# Meeting a Basic Loop and a Nonpolar Patch: A Helical Binder on HigA

HigA, the antidote protein of a bacterial toxin-antitoxin pair, here from Undibacterium, poses a mixed chemical problem. One part of the site is a loop rich in arginine and lysine, another is a nonpolar patch with a tryptophan in it, and a helix between them carries acidic residues. A binder has to answer positive charge, negative charge and greasy surface at once, with a single small fold.

Target sequence: MKNKPIERDPNRKPTHPGEILKENVLPELRISQAALAKKLNVSRYTISKILQAKASLNAEISVALEAHVGSTAEQWMRMQIAHDLWVARRSAKLY

Starting binder sequence: MLYKEVEKVLYKVKNTSKTAKEAAEIVEKFIEEAIKKSANKFFKIFLKSKRRKIRRLKLRGLNDEDLLEEILNILYSLFDVFLYDEED

Here is the predicted structure of the unmutated complex.
């Protein structure tokens, strides 16, 4: 097979932003899920679901992430959208 | 800008590295340089976390195929994060 230009593998699930928070951000900042929930002004249940990739970021949470973690709200939302669309498209294919 | 640099690194890993350990060294070196260059707090946090993961992977005694898979997964995660950064 020829080597092809580097492309996103369509069969690879895009990274959920909650995974980045759980695996990369919280450990490096040494803060708890509860502390993150407080910074983002969301319930501990909501933050727990997001960190498990079981709930999506919304615009309000993404603006709070920009303020307290960094990056931009747009970047947080783009990651979430890419993940959600990939999942939705895969579910449609199963039917 | 950074996604173009990740693209070059992925190409280098796929086309020039002979072992997964060599691929790991290439990626780790790229991450170290990216940490030094970045003024973005989030990117530094993210990159430092991935550097730690590469260092841990090198210590696990994984066979060549498994180590390469993990290194490529790290590169693809960098792609996910940096592609949506509108650096141009």
């Amino acid at each position: 097979m020829k080597n092809k230009p580097i492309e996103r593998d369509p069969n690879r699930k895009p990274t959920h932003p909650g995974e980045i928070l759980k695996e990369n951000v919280l450990p490096e900042l040494r803060i708890s899920q509860a502390a993150l929930a407080k910074k983002l002004n969301v319930s501990r249940y909501t933050i727990s679901k997001i960190l498990q990739a079981k709930a999506s970021l919304n615009a309000e949470i993404s603006v709070a992430l920009e303020a307290h973690v960094g990056s931009t709200a747009e970047q947080w939302m783009r990651m979430q959208i890419a993940h959600d669309l990939w999942v939705a498209r895969r579910s449609a294919k199963l039917y | 800008m950074l996604y173009k640099e990740v693209e070059k690194v992925l190409y280098k890993v796929k086309n020039t590295s002979k072992t997964a350990k060599e691929a790991a060294e290439i990626v780790e070196k790229f991450i170290e340089e990216a940490i030094k260059k970045s003024a973005n707090k989030f990117f530094k946090i993210f990159l430092k976390s991935k550097r730690r993961k590469i260092r841990r992977l090198k210590l696990r005694g994984l066979n060549d195929e498994d180590l390469l898979e993990e290194i490529l997964n790290i590169l693809y995660s960098l792609f996910d994060v940096f592609l949506y950064d509108e650096e141009d």

The starting binder is an 88-residue helical minibinder. Its helix 1 lies against target Ile6. Helix 3 covers the patch formed by target Ile20, Val25, Gly70, Ser71 and Trp76, and runs along target Asn24 and Glu28. Helix 4 and the tail after it face target Arg8, Arg12, Thr15, Gln75 and Arg78. All structures and all shifts in binding described here are computed by a model that judges predicted interfaces; none is measured. Each mutant is compared with the parent, the best binder so far.

## Helix 4 and the tail

Assuming the binder acquires Phe46 to Tyr, Asn73 to Gln and Phe82 to Trp, the complex with the target is predicted to be about as stable as before, and the parent stays. Binder Phe46, on helix 3, packs on target Ile20 and Asn24, and Tyr46 does the same, probably because it keeps the aromatic ring. On helix 4, residue 73 only brushes target Arg12 in either form, while residue 82 gives up a marginal contact with target Gln75. The backbone hydrogen bond to Gln75 passes from binder Val81 to Tyr84, whose ring no longer packs there.

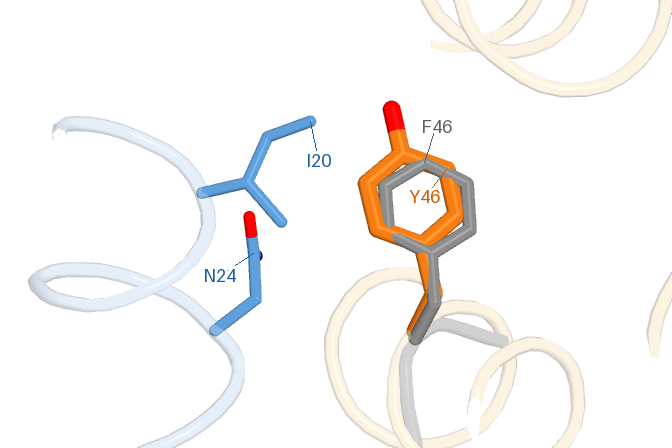
Phe46 to Tyr beside target Ile20 and Asn24, with the old side chain in gray, the new one in orange and the target's residues in blue. Here and below, any dashes link polar atoms that lie close in one sampled model; the text counts only contacts that most of the models share.

Owing to Leu83 to Asp, Tyr84 to Gly and Glu86 to Tyr, the complex is predicted to hold about as well as before; the parent is unchanged. Binder Leu83 has only a slight contact with target Arg8, whereas Asp83 forms a salt bridge with it. Tyr84 packs on target Gln75, Arg78, Met79 and Ala82 and makes a backbone hydrogen bond to Arg78; Gly84 keeps just a light touch on Arg78. Glu86 loses its salt bridge with Arg78 on becoming Tyr. The new charge pair may offset the lost contacts, though the combination cannot prove it.

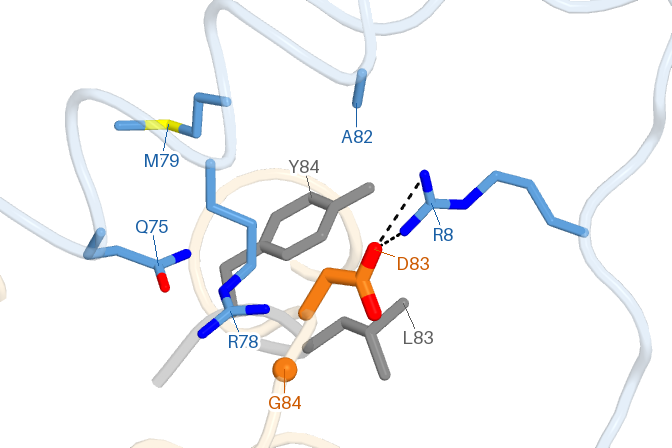
Leu83 to Asp and Tyr84 to Gly near target Arg8, Gln75, Arg78, Met79 and Ala82.

Against the parent, Asp80 to Gln with Tyr84 to Arg likely loses on binding, and the parent is kept. Binder Asp80 forms a salt bridge with target Arg12, and its side chain hydrogen-bonds to both the side chain and the backbone of target Thr15. Tyr84 has the broad packing just described. The mutant's placement on the target is too uncertain for new contacts to be read. A plausible reason is that neutral Gln cannot pair with Arg12 as an acid does, but the change at 84 may contribute too.

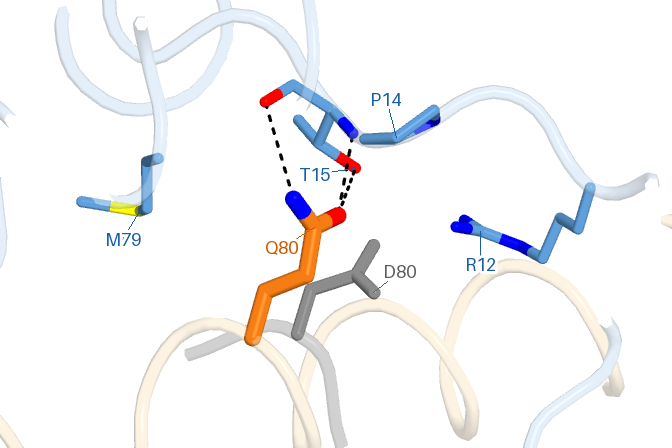
Asp80 to Gln near target Arg12, Pro14, Thr15 and Met79.

## Helix 3 and the nonpolar patch

Scoring Phe42 to Gly suggests far poorer binding to the target, so the parent remains. Binder Phe42 packs on target Ile20, Val25, Gly70, Ser71 and Trp76, the center of the nonpolar patch. With Gly42 the model no longer settles on a reliable placement. Since this is the only mutation, the predicted loss belongs to it, presumably because glycine has no side chain with which to cover the patch.

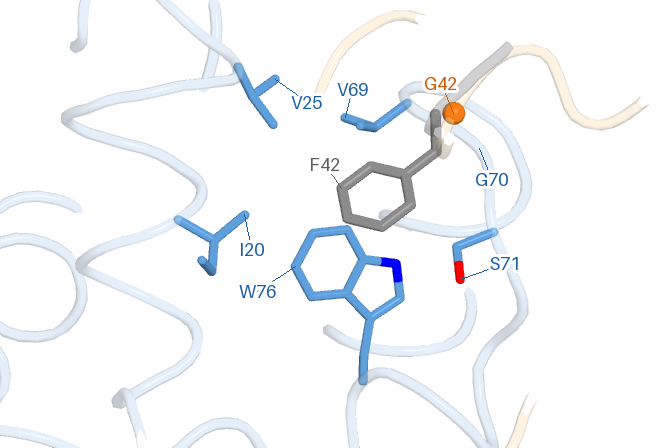
Phe42 to Gly near target Ile20, Val25, Val69, Gly70, Ser71 and Trp76.

Model output for Phe42 to Val with Arg52 to Leu: essentially unaltered binding to the target, and no change of parent. Val42 still packs on target Gly70, Ser71 and Trp76, adds Val69, and leaves Ile20 and Val25. Leu52 lacks the salt bridge that Arg52 makes with target Glu28. Nearby, binder Asn40 gains packing and a hydrogen bond on target Ser71, while Ser49 loses its hydrogen bond to the backbone of target Glu23. Valine, smaller but still nonpolar, may cover enough of the patch.

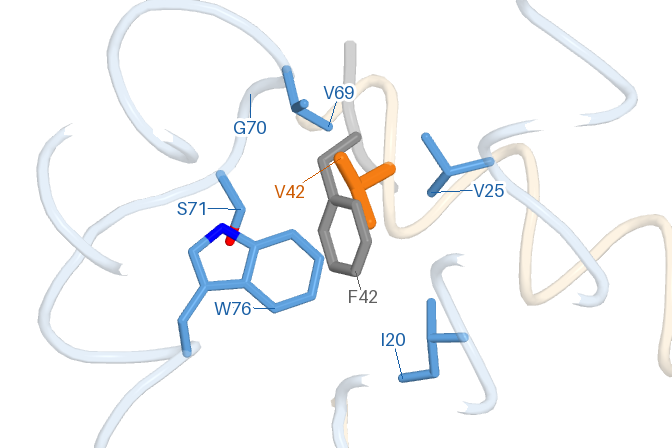
Phe42 to Val near target Ile20, Val25, Val69, Gly70, Ser71 and Trp76.

## Helix 1, and outward along helix 3

In this model, Glu7 to Gln appears to leave the binder better at binding the target, and this mutant becomes the parent. Binder Glu7, on helix 1, packs on target Ile6; the side chain of Gln7 instead hydrogen-bonds to the Ile6 backbone. Elsewhere, binder Glu69 gains a salt bridge with target Arg12, and Tyr76 packs on target Arg8 and Asp9. The mutation stands alone, so the predicted gain is its own. The likely reason is that an uncharged amide suits a polar backbone beside a nonpolar side chain.

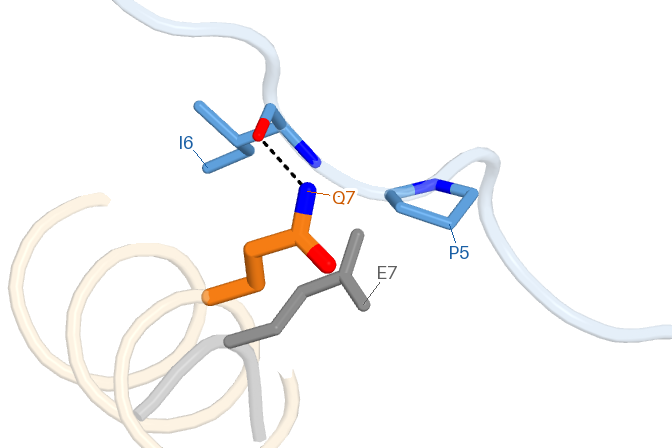
Glu7 to Gln near target Pro5 and Ile6.

Assuming the binder acquires Leu59 to Ala, the complex with the target is expected to be about as stable as before, and the parent carries on. Residue 59, near the end of helix 3, makes no lasting contact with the target as either Leu or Ala. The neutral prediction probably reflects that distance from the interface.

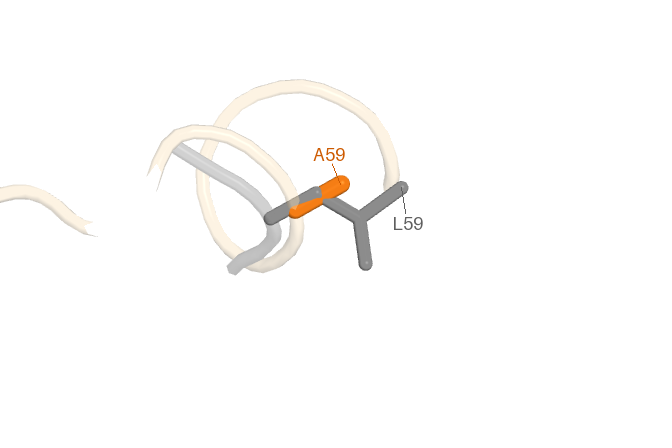
Leu59 to Ala, with no target residue close enough to be drawn.

Owing to Arg52 to Lys with Tyr84 to Gly, the complex is predicted to strengthen, and the double mutant becomes the parent. Binder Lys52 keeps the salt bridge with target Glu28 and also packs on it, as expected of a side chain that retains the positive charge. Tyr84 packs on target Arg78 in the old parent; Gly84 merely grazes Gln75 and Arg78. These contacts do not fully explain the gain, and the pair does not show which mutation brings it.

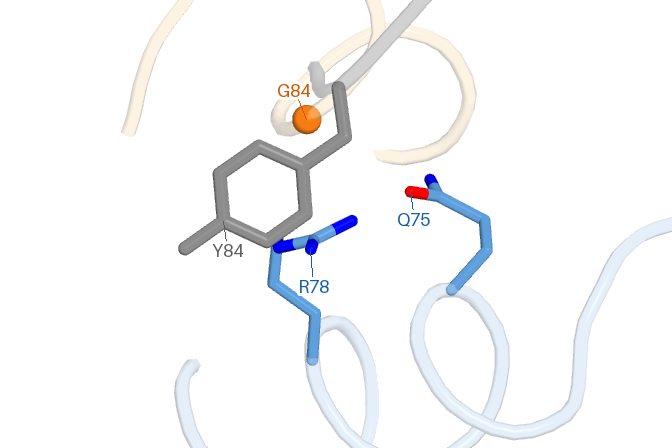
Tyr84 to Gly near target Gln75 and Arg78.

Against the parent, Ile45 to Val, Lys48 to Leu and Phe82 to His together likely lose on binding; the parent stands. Binder Ile45 packs on target Glu28 and Leu29, but Val45 reaches only Glu28. Leu48 drops the faint contact Lys48 has with Glu28, and residue 82 skims target Gln75 before and after. Binder Phe42 also lets go of target Ile20. The smaller valine perhaps covers too little nonpolar surface, though three mutations share the result.

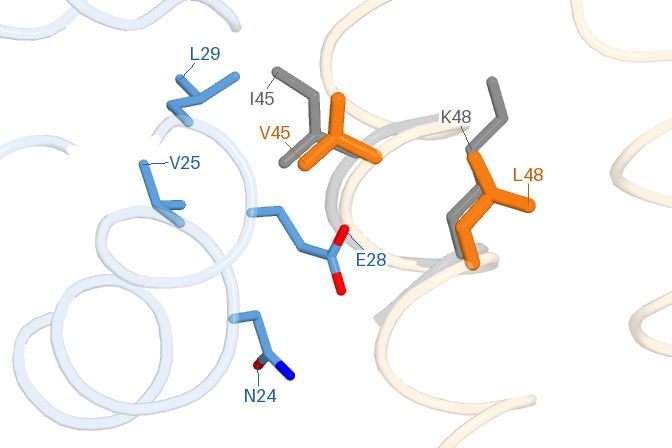
Ile45 to Val and Lys48 to Leu near target Asn24, Val25, Glu28 and Leu29.

## Facing the arginines

Scoring Glu69 to Arg, Leu83 to Ala and Glu87 to Met suggests poorer binding to the target, and the parent is retained. Arg69 loses the salt bridge between binder Glu69 and target Arg12. Leu83 packs on target Arg78, while Ala83 just touches Arg8. Residue 87 makes no steady contact in either form, and binder Tyr76 comes off target Asp9. At 83, alanine may simply offer the arginines neither bulk nor charge, but the loss cannot be assigned to one mutation.

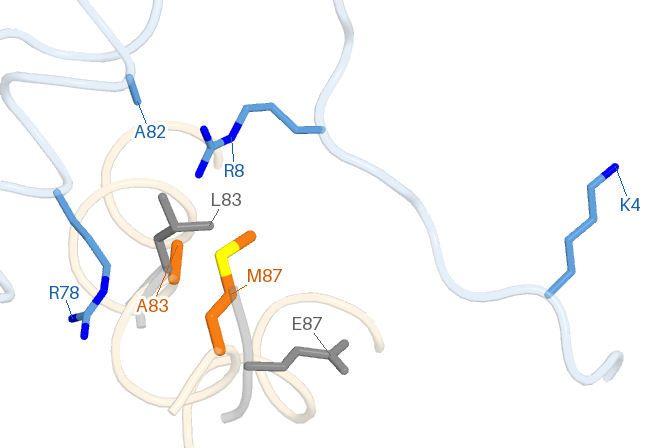
Leu83 to Ala and Glu87 to Met near target Lys4, Arg8, Arg78 and Ala82.

Model output for Phe42 to Asn, Tyr76 to Pro and Leu83 to Phe: severely impaired binding to the target, with the parent unchanged. The binder shifts on the surface. Asn42 barely meets target Ser71, where Phe42 covers the whole patch. Pro76 keeps target Arg12 but not Arg8 or Asp9, and Phe83 moves from Arg78 to target Ile6, Glu7 and Arg8. The Gln7 hydrogen bond to the Ile6 backbone disappears, as does the salt bridge from binder Glu69 to Arg12. Polar asparagine is probably a poor match for the nonpolar patch, though the other two mutations may add to the damage.

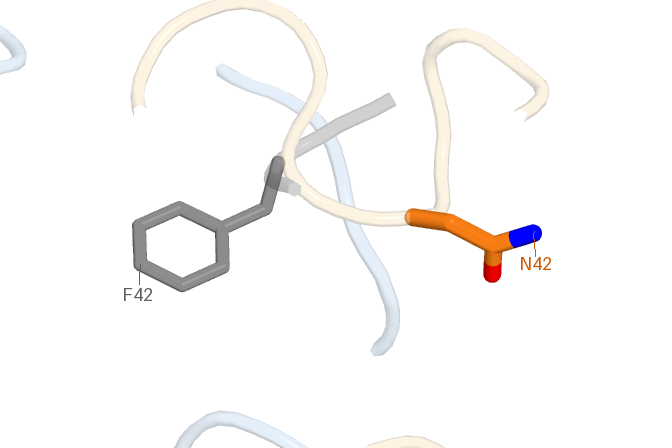
Phe42 to Asn, with the old binder laid onto the new pose and no target residue close enough to be drawn.

In this model, Lys41 to Arg appears to leave the binder about as good at binding the target as before, so the parent holds. Binder Lys41, at the start of helix 3, has no steady partner. The Arg41 side chain hydrogen-bonds to the backbone of target His68 and Val69. The contacts do not explain why these added bonds bring no predicted gain.

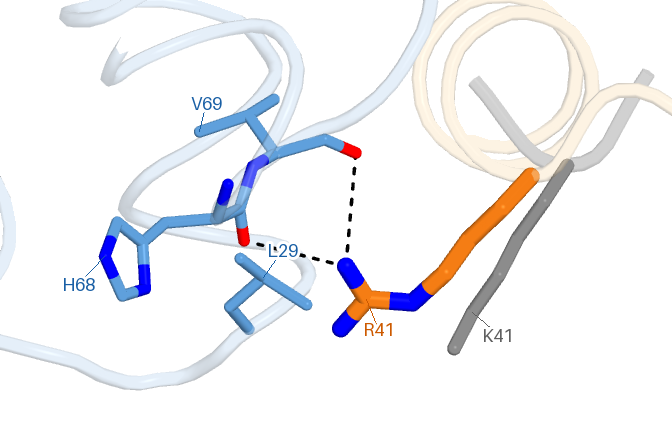
Lys41 to Arg near target Leu29, His68 and Val69.

Assuming the binder acquires Gln7 to Lys, Glu69 to Tyr and Asp80 to Ser, the complex with the target is predicted to be far less stable, and the parent remains. In the parent, Gln7 hydrogen-bonds to the Ile6 backbone, Glu69 pairs with target Arg12, and Asp80 pairs with target Arg8 while hydrogen-bonding to Thr15. None of this can be traced in the mutant, whose placement is unreliable. Removing two negative charges and adding a positive one probably suits a basic loop badly, but the three effects are not separated.

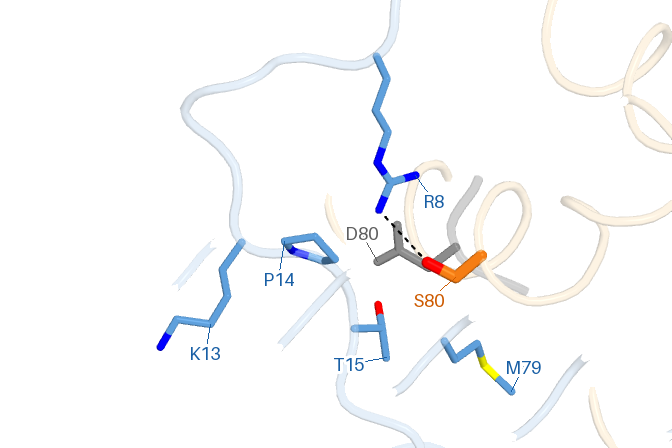
Asp80 to Ser near target Arg8, Lys13, Pro14, Thr15 and Met79.

Owing to Phe46 to Leu with Glu69 to Arg, the complex is predicted to stay about as strong as before; the parent is kept. Leu46 packs on target Ile20 and Asn24 just as Phe46 does. Arg69 again lacks the salt bridge with target Arg12, but here binder Asp80 forms one with that arginine, which may compensate. Binder Lys50 also gains a hydrogen bond to Asn24, and Tyr76 leaves target Arg8.

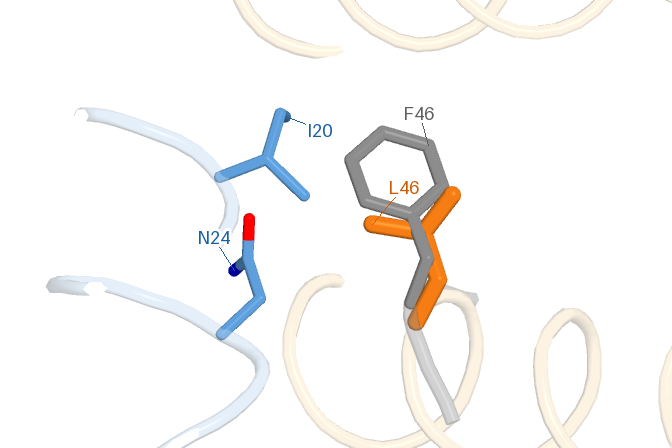
Phe46 to Leu near target Ile20 and Asn24.

Against the parent, Lys41 to Arg, Asn73 to Lys and Leu83 to Glu together likely win on binding, and the triple mutant becomes the parent. Binder Arg41 hydrogen-bonds to the Val69 backbone. Lys73 gives up the hydrogen bond Asn73 makes to target Arg12, and Glu83 trades packing on Arg78 for a salt bridge with Arg8. Asp80 gains Arg12 as a partner while Glu69 loses it. An acid facing Arg8 is a reasonable source of the gain, especially as Lys41 to Arg alone is predicted neutral, but the combination leaves this open.

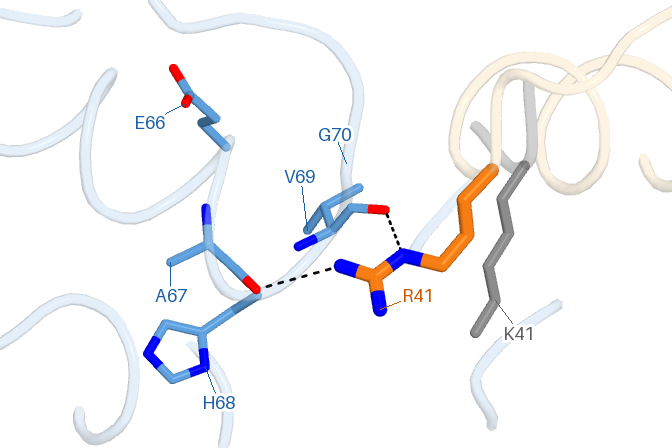
Lys41 to Arg near target Glu66, Ala67, His68, Val69 and Gly70.

Scoring Lys4 to Glu, Phe79 to Tyr and Val81 to Ala suggests far poorer binding to the target, and the parent stays. Residue 4 has no steady contact in either form, and residue 81 keeps its backbone hydrogen bond to target Gln75. Binder Phe79 packs on target Arg8, while Tyr79 only grazes Ile6, Arg8 and Arg12; Phe42 also loses target Val25. These modest changes do not account for so large a predicted drop.

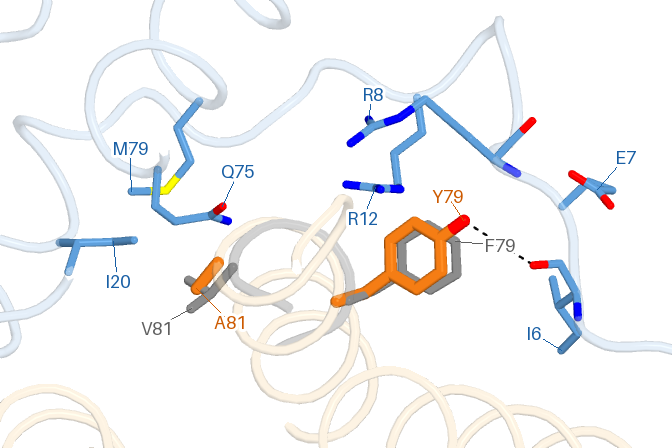
Phe79 to Tyr and Val81 to Ala near target Ile6, Glu7, Arg8, Arg12, Ile20, Gln75 and Met79.

## The assembled interface

The best design overall is the parent carrying Gln7, Arg41, Lys52, Lys73, Glu83 and Gly84. It is predicted to bind far better than the starting binder, with a confident modelled interface.

Best binder sequence: MLYKEVQKVLYKVKNTSKTAKEAAEIVEKFIEEAIKKSANRFFKIFLKSKRKKIRRLKLRGLNDEDLLEEILKILYSLFDVFEGDEED

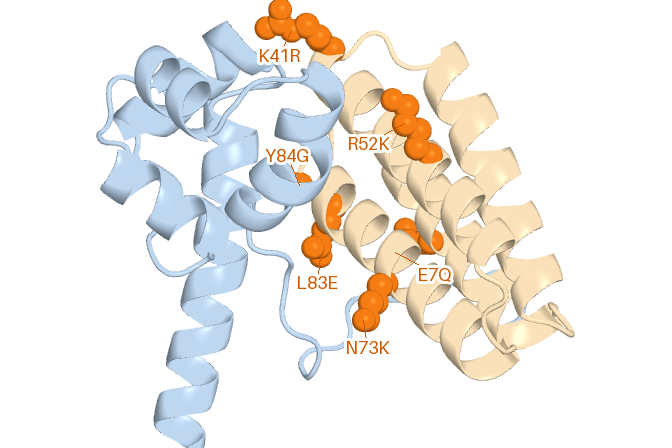
The whole final complex, with the target in pale blue, the binder in pale orange and the side chains that differ from the start as orange spheres.

## What this target wants from a binder

The predictions favor a nonpolar side chain at binder position 42, set against target Ile20, Val25, Val69 and Trp76. Phe serves best; Val is tolerated alongside another mutation, Gly alone is very costly, and Asn appears in a mutant that fares just as badly. Position 46 is more forgiving: Phe, Tyr and Leu all keep the same packing. Ile at 45 looks preferable to Val, with the doubt that comes from a combined result.

Toward the basic loop, they favor acids. Asp80 meets target Arg8, Arg12 and Thr15, and both mutants that replace it, with Gln or Ser, lose ground, though never as a single change. An acid at 83 can pair with Arg8, and Glu there belongs to a winning combination. Glu69 seems less essential, since Arg is tolerated there in one mutant but not in another.

At position 7, an uncharged Gln that hydrogen-bonds to the Ile6 backbone is the clearest single gain. Lys52 suits target Glu28, although losing that charge is not always costly. Position 84 does not need a large side chain. The predictions advise against stripping the patch of its nonpolar cover or taking acids away from the arginines, and they urge caution in changing Phe79, whose one mutant falls sharply for reasons the contacts leave unclear.